The target was the bacillithiol system redox-active protein YtxJ from Paenisporosarcina cavernae.

Target sequence: MTYMHTITTTEQWEQAKEHSRSEAVFVMKTSNTCPISLRAEIEYKQFETNVPKYNLVVQHARDISNLIAEELDVRHESPQVFLLKDGECIWQETHSAITRKTLQEAAENFA

Starting minibinder sequence: DEAMVEAIFYFLENIPEEISPEDLRDDLEAMRDAVRREIKKGPTARLRELYDAIEEQFYELENQ

Co-folded model of the target and the binder:
């Protein structure tokens, strides 16, 4: 089981971006009210990888979720997962397409 | 996926009273996308019923 870093502050988001300058990192947005997001979160937690994993719960950090979408120039979705490298989104997936298989393919292809 | 479909029906019958419009919109978009994907694999009357129920919730959200 891979340790996950929770983003709840702007400082933590800045730290994730800085980390991405050294290696690609996953960042996942989840909703705690949505059955699609609950399933995707299970897939993300159970996904075994050497790529660092970050998460953000939208209900707890909506302002940061919006900041991320603006900074990366990507449409906000929930659930949404992306790979961050050098502070940029180099791959993303959304909703029910977030699975251990699509996450593994992303890690192999882009990380 | 029958479990995902049942979970979506349950959500629509039990929408949290204090859910924010933004959270509800996110949830409805994710559920609509999931149902669209299931319909693409094999449309059924039950899936169409679910899709229509989701669209009704979108309409209500947009006209508050």
């Amino acid at each position: 089981m891979t340790y996950m870093h929770t983003i709840t502050t702007t400082e933590q988001w800045e730290q994730a971006k800085e980390h991405s300058r050294s290696e690609a990192v996953f960042v996942m947005k989840t909703s705690n009210t949505c059955p699609i997001s609950l399933r995707a979160e299970i897939e993300y937690k159970q996904f075994e990888t050497n790529v660092p994993k970050y998460n953000l719960v939208v209900q707890h950090a909506r302002d940061i979720s919006n900041l991320i979408a603006e900074e990366l120039d990507v449409r906000h979705e929930s659930p949404q997962v992306f790979l961050l490298k050098d502070g940029e989104c180099i791959w993303q997936e959304t909703h029910s397409a977030i699975t251990r298989k699509t996450l593994q393919e992303a890690a192999e292809n882009f990380a | 996926d029958e479990a995902m479909v049942e979970a979506i029906f349950y959500f629509l019958e039990n929408i949290p009273e204090e859910i924010s419009p933004e959270d509800l919109r996110d949830d409805l978009e994710a559920m609509r996308d999931a149902v669209r994907r299931e319909i693409k694999k094999g449309p059924t009357a039950r899936l169409r019923e679910l899709y229509d129920a989701i669209e009704e919730q979108f309409y209500e959200l947009e006209n508050q």

Every structure and binding outcome described here was a computed prediction, not a measurement.

The first variant combined A3→P, D23→S and E29→N. Binder A3 had grazed target R39, D23 had met target Q59 and formed a salt bridge with R62, and E29 had paired with target R75 while lying near the like-charged E77. Relative to the starting design, the changes raised predicted affinity, and all were carried forward in the running best. P3 made no lasting contact, S23 hydrogen-bonded to Q59 and R62, and N29 hydrogen-bonded to E77. Relief of charge repulsion may have helped, although no change was isolated.

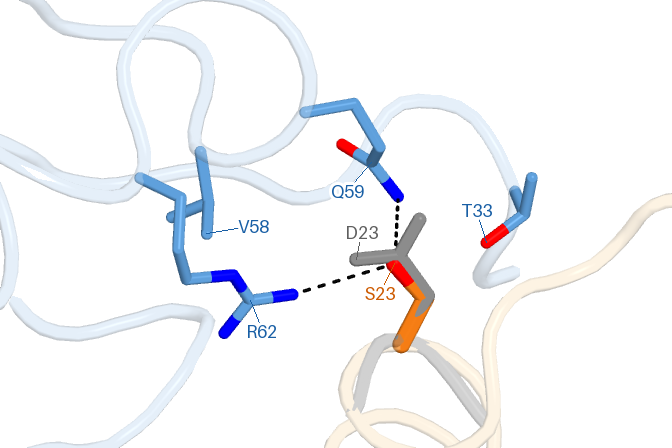
Binder D23→S beside target T33, V58, Q59 and R62, with the old side chain gray, the new one orange and target residues blue. Here and below, any dashes link polar atoms that lie close in one sampled model; the description keeps to bonds found in a majority of the models.

Next came M4→V and S23→A, where binder M4 had rested on target I36 and S23 had bonded to target Q59 and R62. Once both were in the sequence, predicted affinity was lower. V4 lay against R39 instead, A23 only brushed its former partners, and binder A7 reached target P35. Shortening the methionine or removing the hydroxyl could each have been responsible.

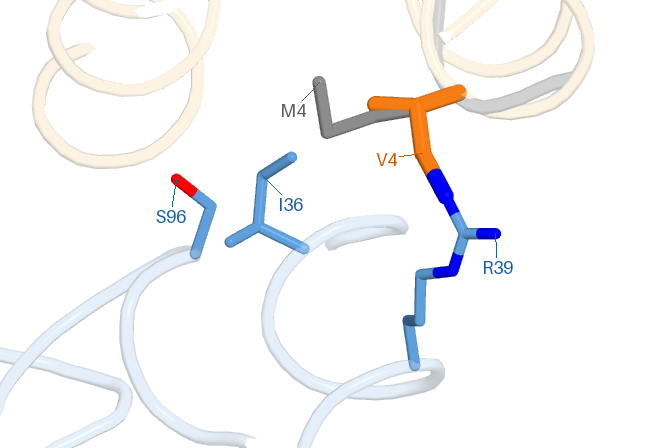
Binder M4→V with target I36, R39 and S96.

I8→R and A34→L replaced binder residues that both leaned on target I36, in the first and second helices respectively. This variant's predicted grip was far looser than before. It could not be placed reliably on the target, so its contacts were unknown. A charged arginine beside a hydrophobic patch was a plausible cause, but the leucine's effect could not be separated.

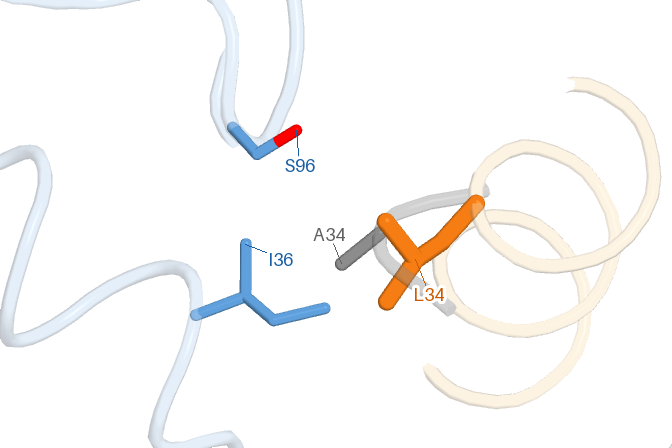
Binder A34→L with target I36 and S96.

D26→L was paired with M31→I. Binder D26 had formed a salt bridge with target R62, hydrogen-bonded to H76 and touched S78, while binder M31 had covered target P35 and I36. Under this variant, interaction was predicted to be strongly disfavoured. No dependable binding arrangement emerged. Leucine could not supply the aspartate's polar bonds, and branched isoleucine may have fitted less well than flexible methionine.

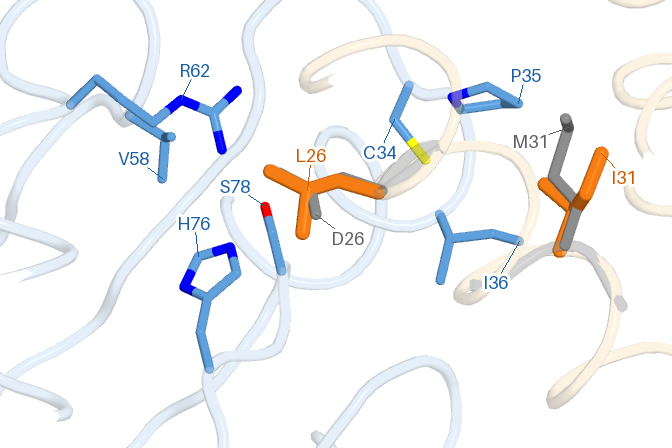
Binder D26→L and M31→I, superimposed on the earlier pose, with target C34, P35, I36, V58, R62, H76 and S78.

S23→D and N29→E restored starting residues, alongside L50→A in the third helix. Binder S23 had bonded to target Q59 and R62, N29 to target E77, and L50 had no regular target contact. The model suggested that these changes hindered recognition. Salt bridges returned from D23 to R62 and from E29 to R75, and binder E22 also paired with R62, but E29 again sat near E77 and binder I8 left target I36. The added salt bridges were not enough, perhaps because of that repulsion or because A50 supported the fold less well.

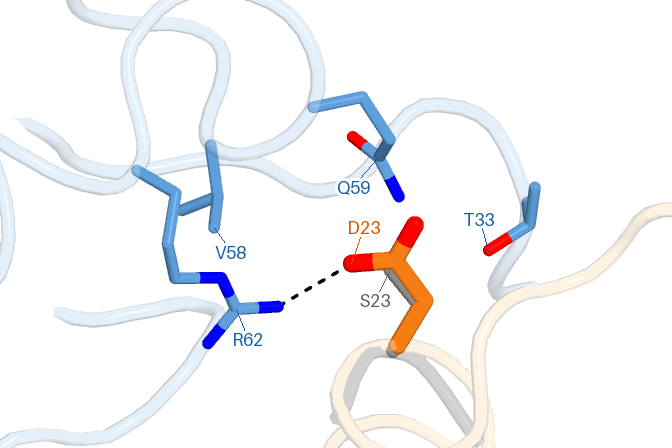
Binder S23→D with target T33, V58, Q59 and R62.

D27→N and M31→N were then made together. Binder D27 had hydrogen-bonded to target S31 and T33 and lain against T33 and C34, next to binder M31 on target P35 and I36. The predicted outcome for binding was a steep decline. The complex was too uncertain to interpret. Neutralising the aspartate may have weakened its bonds to the target's hydroxyls, and a short polar residue at 31 would have covered proline and isoleucine poorly.

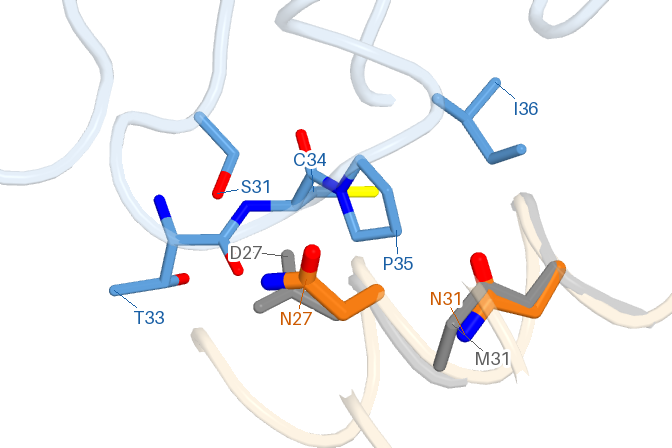
Binder D27→N and M31→N, overlaid on the earlier pose, with target S31, T33, C34, P35 and I36.

A30→Y and M31→W put aromatic rings where binder A30 had nestled against target I36 and H95 and binder M31 against P35 and I36. With the running best as the baseline, the pair greatly lowered predicted affinity. The model found no convincing placement, possibly because so much bulk held the second helix away from the target.

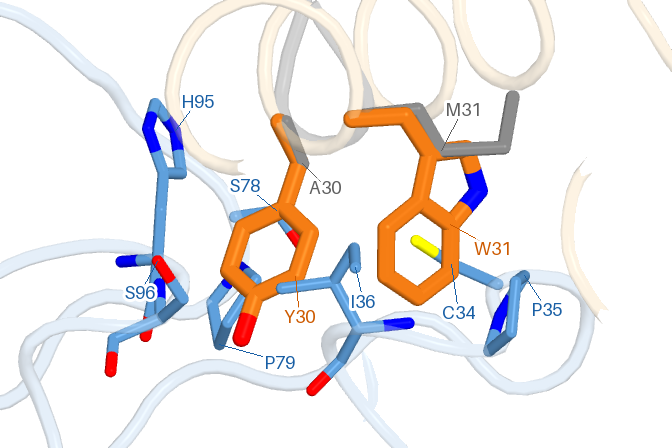
Binder M31→W and A30→Y, superimposed on the earlier pose, with target C34, P35, I36, S78, P79, H95 and S96.

S23→N and D33→Y altered binder S23, bonded to target Q59 and R62, and binder D33, which lay against target H95 and hydrogen-bonded to it. With these changes in place, affinity was predicted to be lower. N23 kept a hydrogen bond to R62 but simply rested on Q59, and Y33 touched H95 without bonding. Binder M4 and A7 gained contact with target P35, while I8 lost I36. The missing hydrogen bonds may have outweighed the added packing.

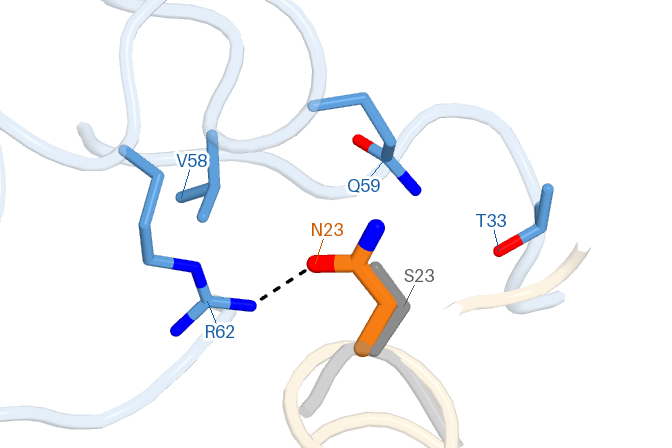
Binder S23→N with target T33, V58, Q59 and R62.

M4→V, A30→R and A34→Q changed binder residues that all touched target I36, with A30 also meeting H95. The modelled grip of this variant was much looser. Its position on the target was unresolved. Long polar side chains probably suited the surroundings of I36 poorly, particularly where the small A30 had sat, although the valine may also have contributed.

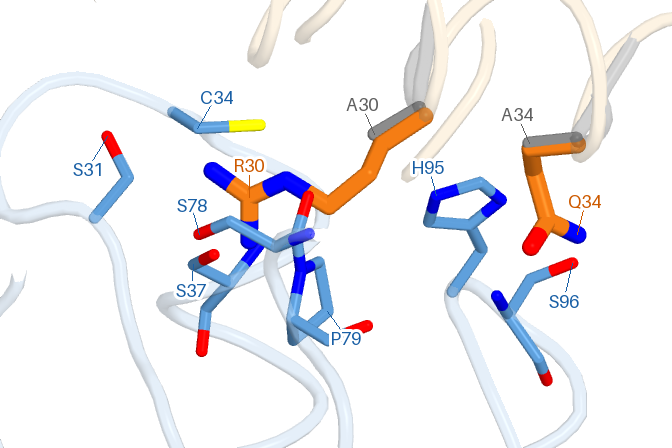
Binder A30→R and A34→Q, overlaid on the earlier pose, with target S31, C34, S37, S78, P79, H95 and S96.

F11→W accompanied D26→N. Binder F11 had rested on target P35, and D26 had engaged target R62, H76 and S78. Under these changes, the computed interaction was heavily disfavoured. W11 spread across target T33, C34 and P35 and hydrogen-bonded to the T33 backbone, but N26 only skimmed the aspartate's partners. Binder I8 also lost target I36, and N29 its bond to E77. Removing the charge at 26 seemed the likelier cause, since asparagine could not form the salt bridge.

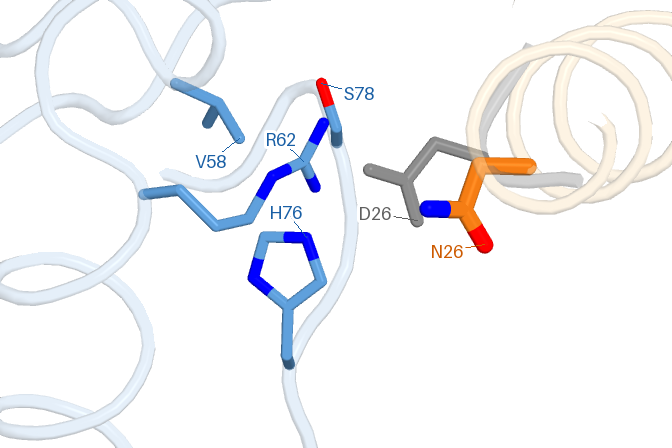
Binder D26→N with target V58, R62, H76 and S78.

The following variant carried E18→G and A34→F. Binder E18 lay in a loop without sustained target contact, and A34 had touched target I36. The model suggested that the pair enhanced recognition, and both changes entered the new running best. G18 remained off the interface, while F34 lay against target I36 and S96. Binder M4 gained target P35 and R39 and F11 gained T33, whereas I8 and M31 drew away from I36. The ring plausibly covered this patch better than alanine, though glycine may also have helped the loop.

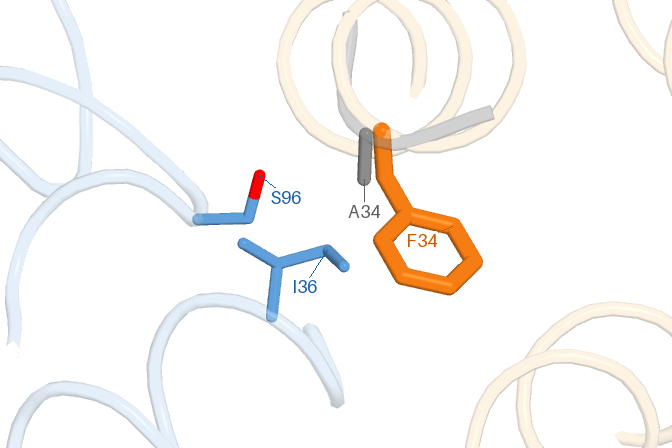
Binder A34→F with target I36 and S96.

M4→I and M31→R were applied to this design, in which binder M4 spanned target P35, I36 and R39, and binder M31 touched P35. The predicted result was a large decline in binding. No trustworthy complex was obtained. Arginine would have brought charge to a nonpolar contact, and isoleucine may have lacked methionine's reach.

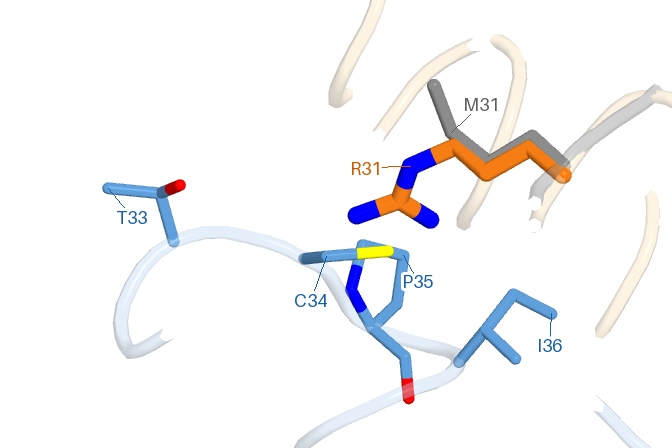
Binder M31→R, superimposed on the earlier pose, with target T33, C34, P35 and I36.

E22→D and D27→V replaced binder E22, which grazed target R62, and D27, which hydrogen-bonded to target S31 and T33 and touched C34. Compared with the running best, they reduced predicted affinity. D22 remained marginal, and V27 kept only the C34 contact. Binder F11 lost target T33, and binder M31 lost P35. Valine's inability to hydrogen-bond was the simplest explanation.

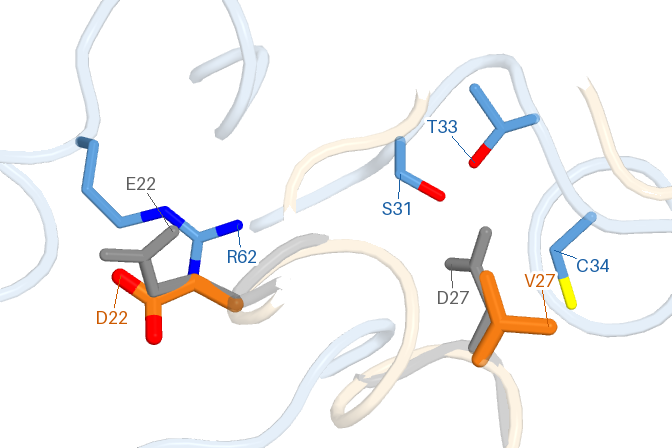
Binder D27→V and E22→D with target S31, T33, C34 and R62.

D26→R reversed the charge of the binder residue engaging target R62, H76 and S78, and R37→Q replaced one that just reached target S96 and A97. Once both were present, expected affinity was far lower. The binding mode became uncertain. An arginine facing R62 would probably have turned attraction into repulsion.

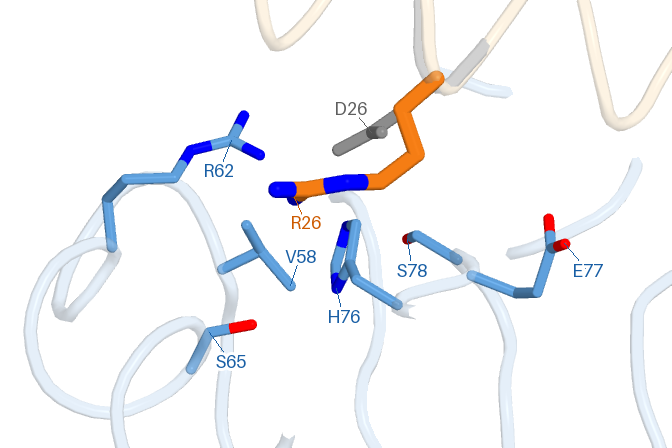
Binder D26→R, overlaid on the earlier pose, with target V58, R62, S65, H76, E77 and S78.

D27→M was combined with N29→S. Binder D27 had bonded to target S31 and T33 and touched C34, while N29 by now only brushed target H95. The variant's predicted hold was looser than before. M27 retained C34 without the hydrogen bonds, and S29 made faint contact with target E77 and H95. As with valine, nonpolar contact apparently did not replace the aspartate's bonds.

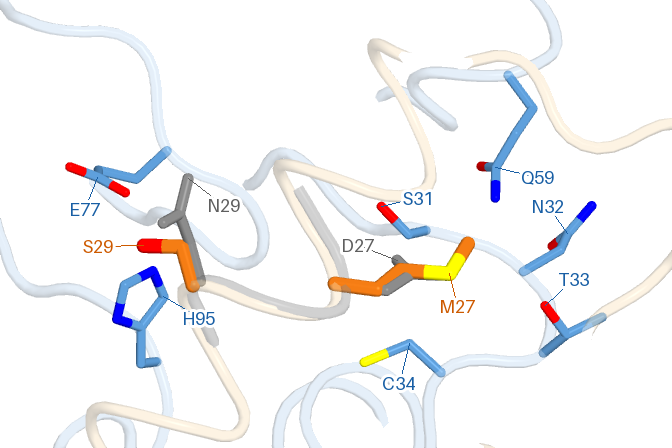
Binder D27→M and N29→S with target S31, N32, T33, C34, Q59, E77 and H95.

D26→N was next joined by D33→H, changing the binder aspartates that engaged target R62, H76 and S78 and target H95, respectively. Interaction under this variant was predicted to be strongly disfavoured. N26 again made only glancing contacts, and H33 lay against H95 without a hydrogen bond. Both variants containing N26 had now fared much worse, which implicated the lost charge without isolating it.

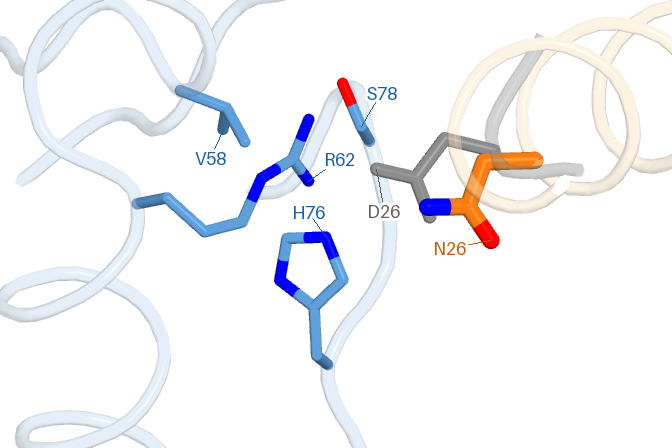
Binder D26→N with target V58, R62, H76 and S78.

D27→H and M31→E altered binder D27, which held target S31, T33 and C34, and binder M31, which rested on target P35. The model indicated that they severely hindered recognition. H27 kept the T33 bond and C34 contact but lost S31, E31 scarcely reached target C34, P35 and I36, and binder F11 left T33. A carboxylate beside this nonpolar patch probably compounded the reduced bonding.

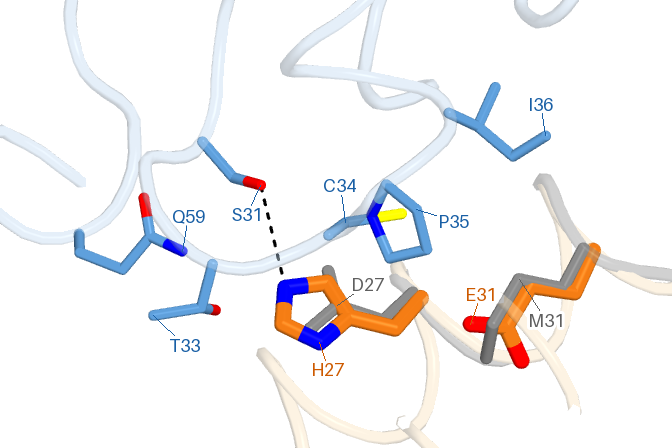
Binder D27→H and M31→E with target S31, T33, C34, P35, I36 and Q59.

I8→V, Y10→F and S23→D were made together. Binder I8 had grazed target P35 and I36, Y10 had no persistent contact, and S23 had hydrogen-bonded to target R62. The outcome for predicted binding was essentially no change, and the running best was retained. V8 stayed marginal, F10 stayed off the interface, and D23 touched Q59 and formed a salt bridge with R62. Serine and aspartate thus seemed comparably suited to position 23 in this background.

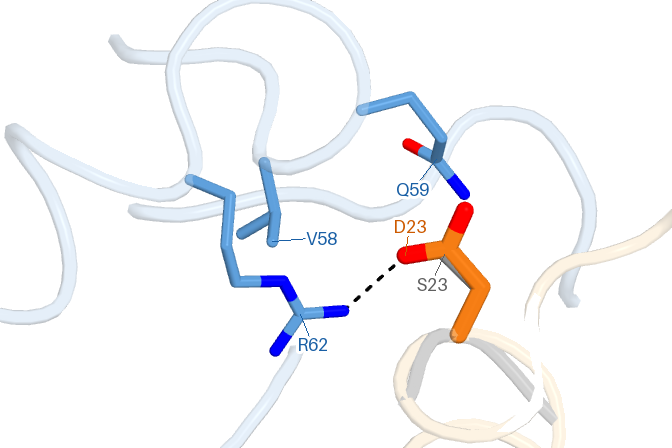
Binder S23→D with target V58, Q59 and R62.

The best design overall carried A3→P, E18→G, D23→S, E29→N and A34→F. It was predicted to bind far better than the starting design, through a confidently modelled interface.

Final sequence: DEPMVEAIFYFLENIPEGISPESLRDDLNAMRDFVRREIKKGPTARLRELYDAIEEQFYELENQ

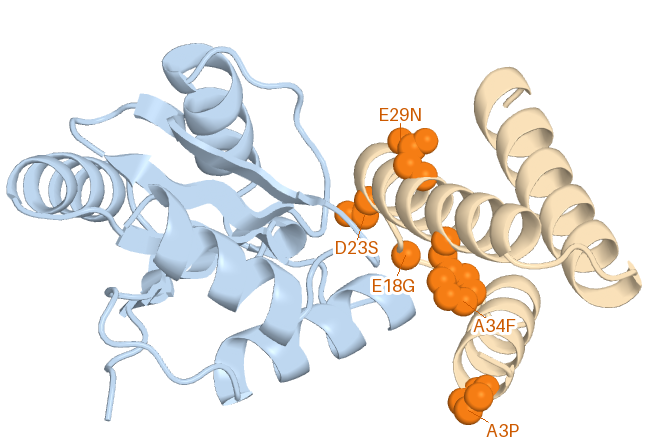
The final complex, with the target pale blue, the binder pale orange and side chains that differ from the start shown as orange spheres.

The predictions favoured a binder whose second helix presented aspartates to the target's polar groups: D26 to R62 and H76, D27 to S31 and T33, and D33 to H95. Every variant replacing one of these fared worse, most consistently by a large margin at position 26, although all carried other changes too. Position 23 accepted serine or aspartate facing target R62, and binder D1 paired with target R39.

Around target P35 and I36, the predictions favoured nonpolar cover from binder M4, F11 and M31, a small alanine at 30, and a phenylalanine at 34 that also reached target S96. They argued against removing the charge at 26, giving up hydrogen bonds at 27 or 33, enlarging position 30, and placing polar or charged side chains against P35 and I36. More tentatively, they also disfavoured an acidic residue at binder position 29, near target E77.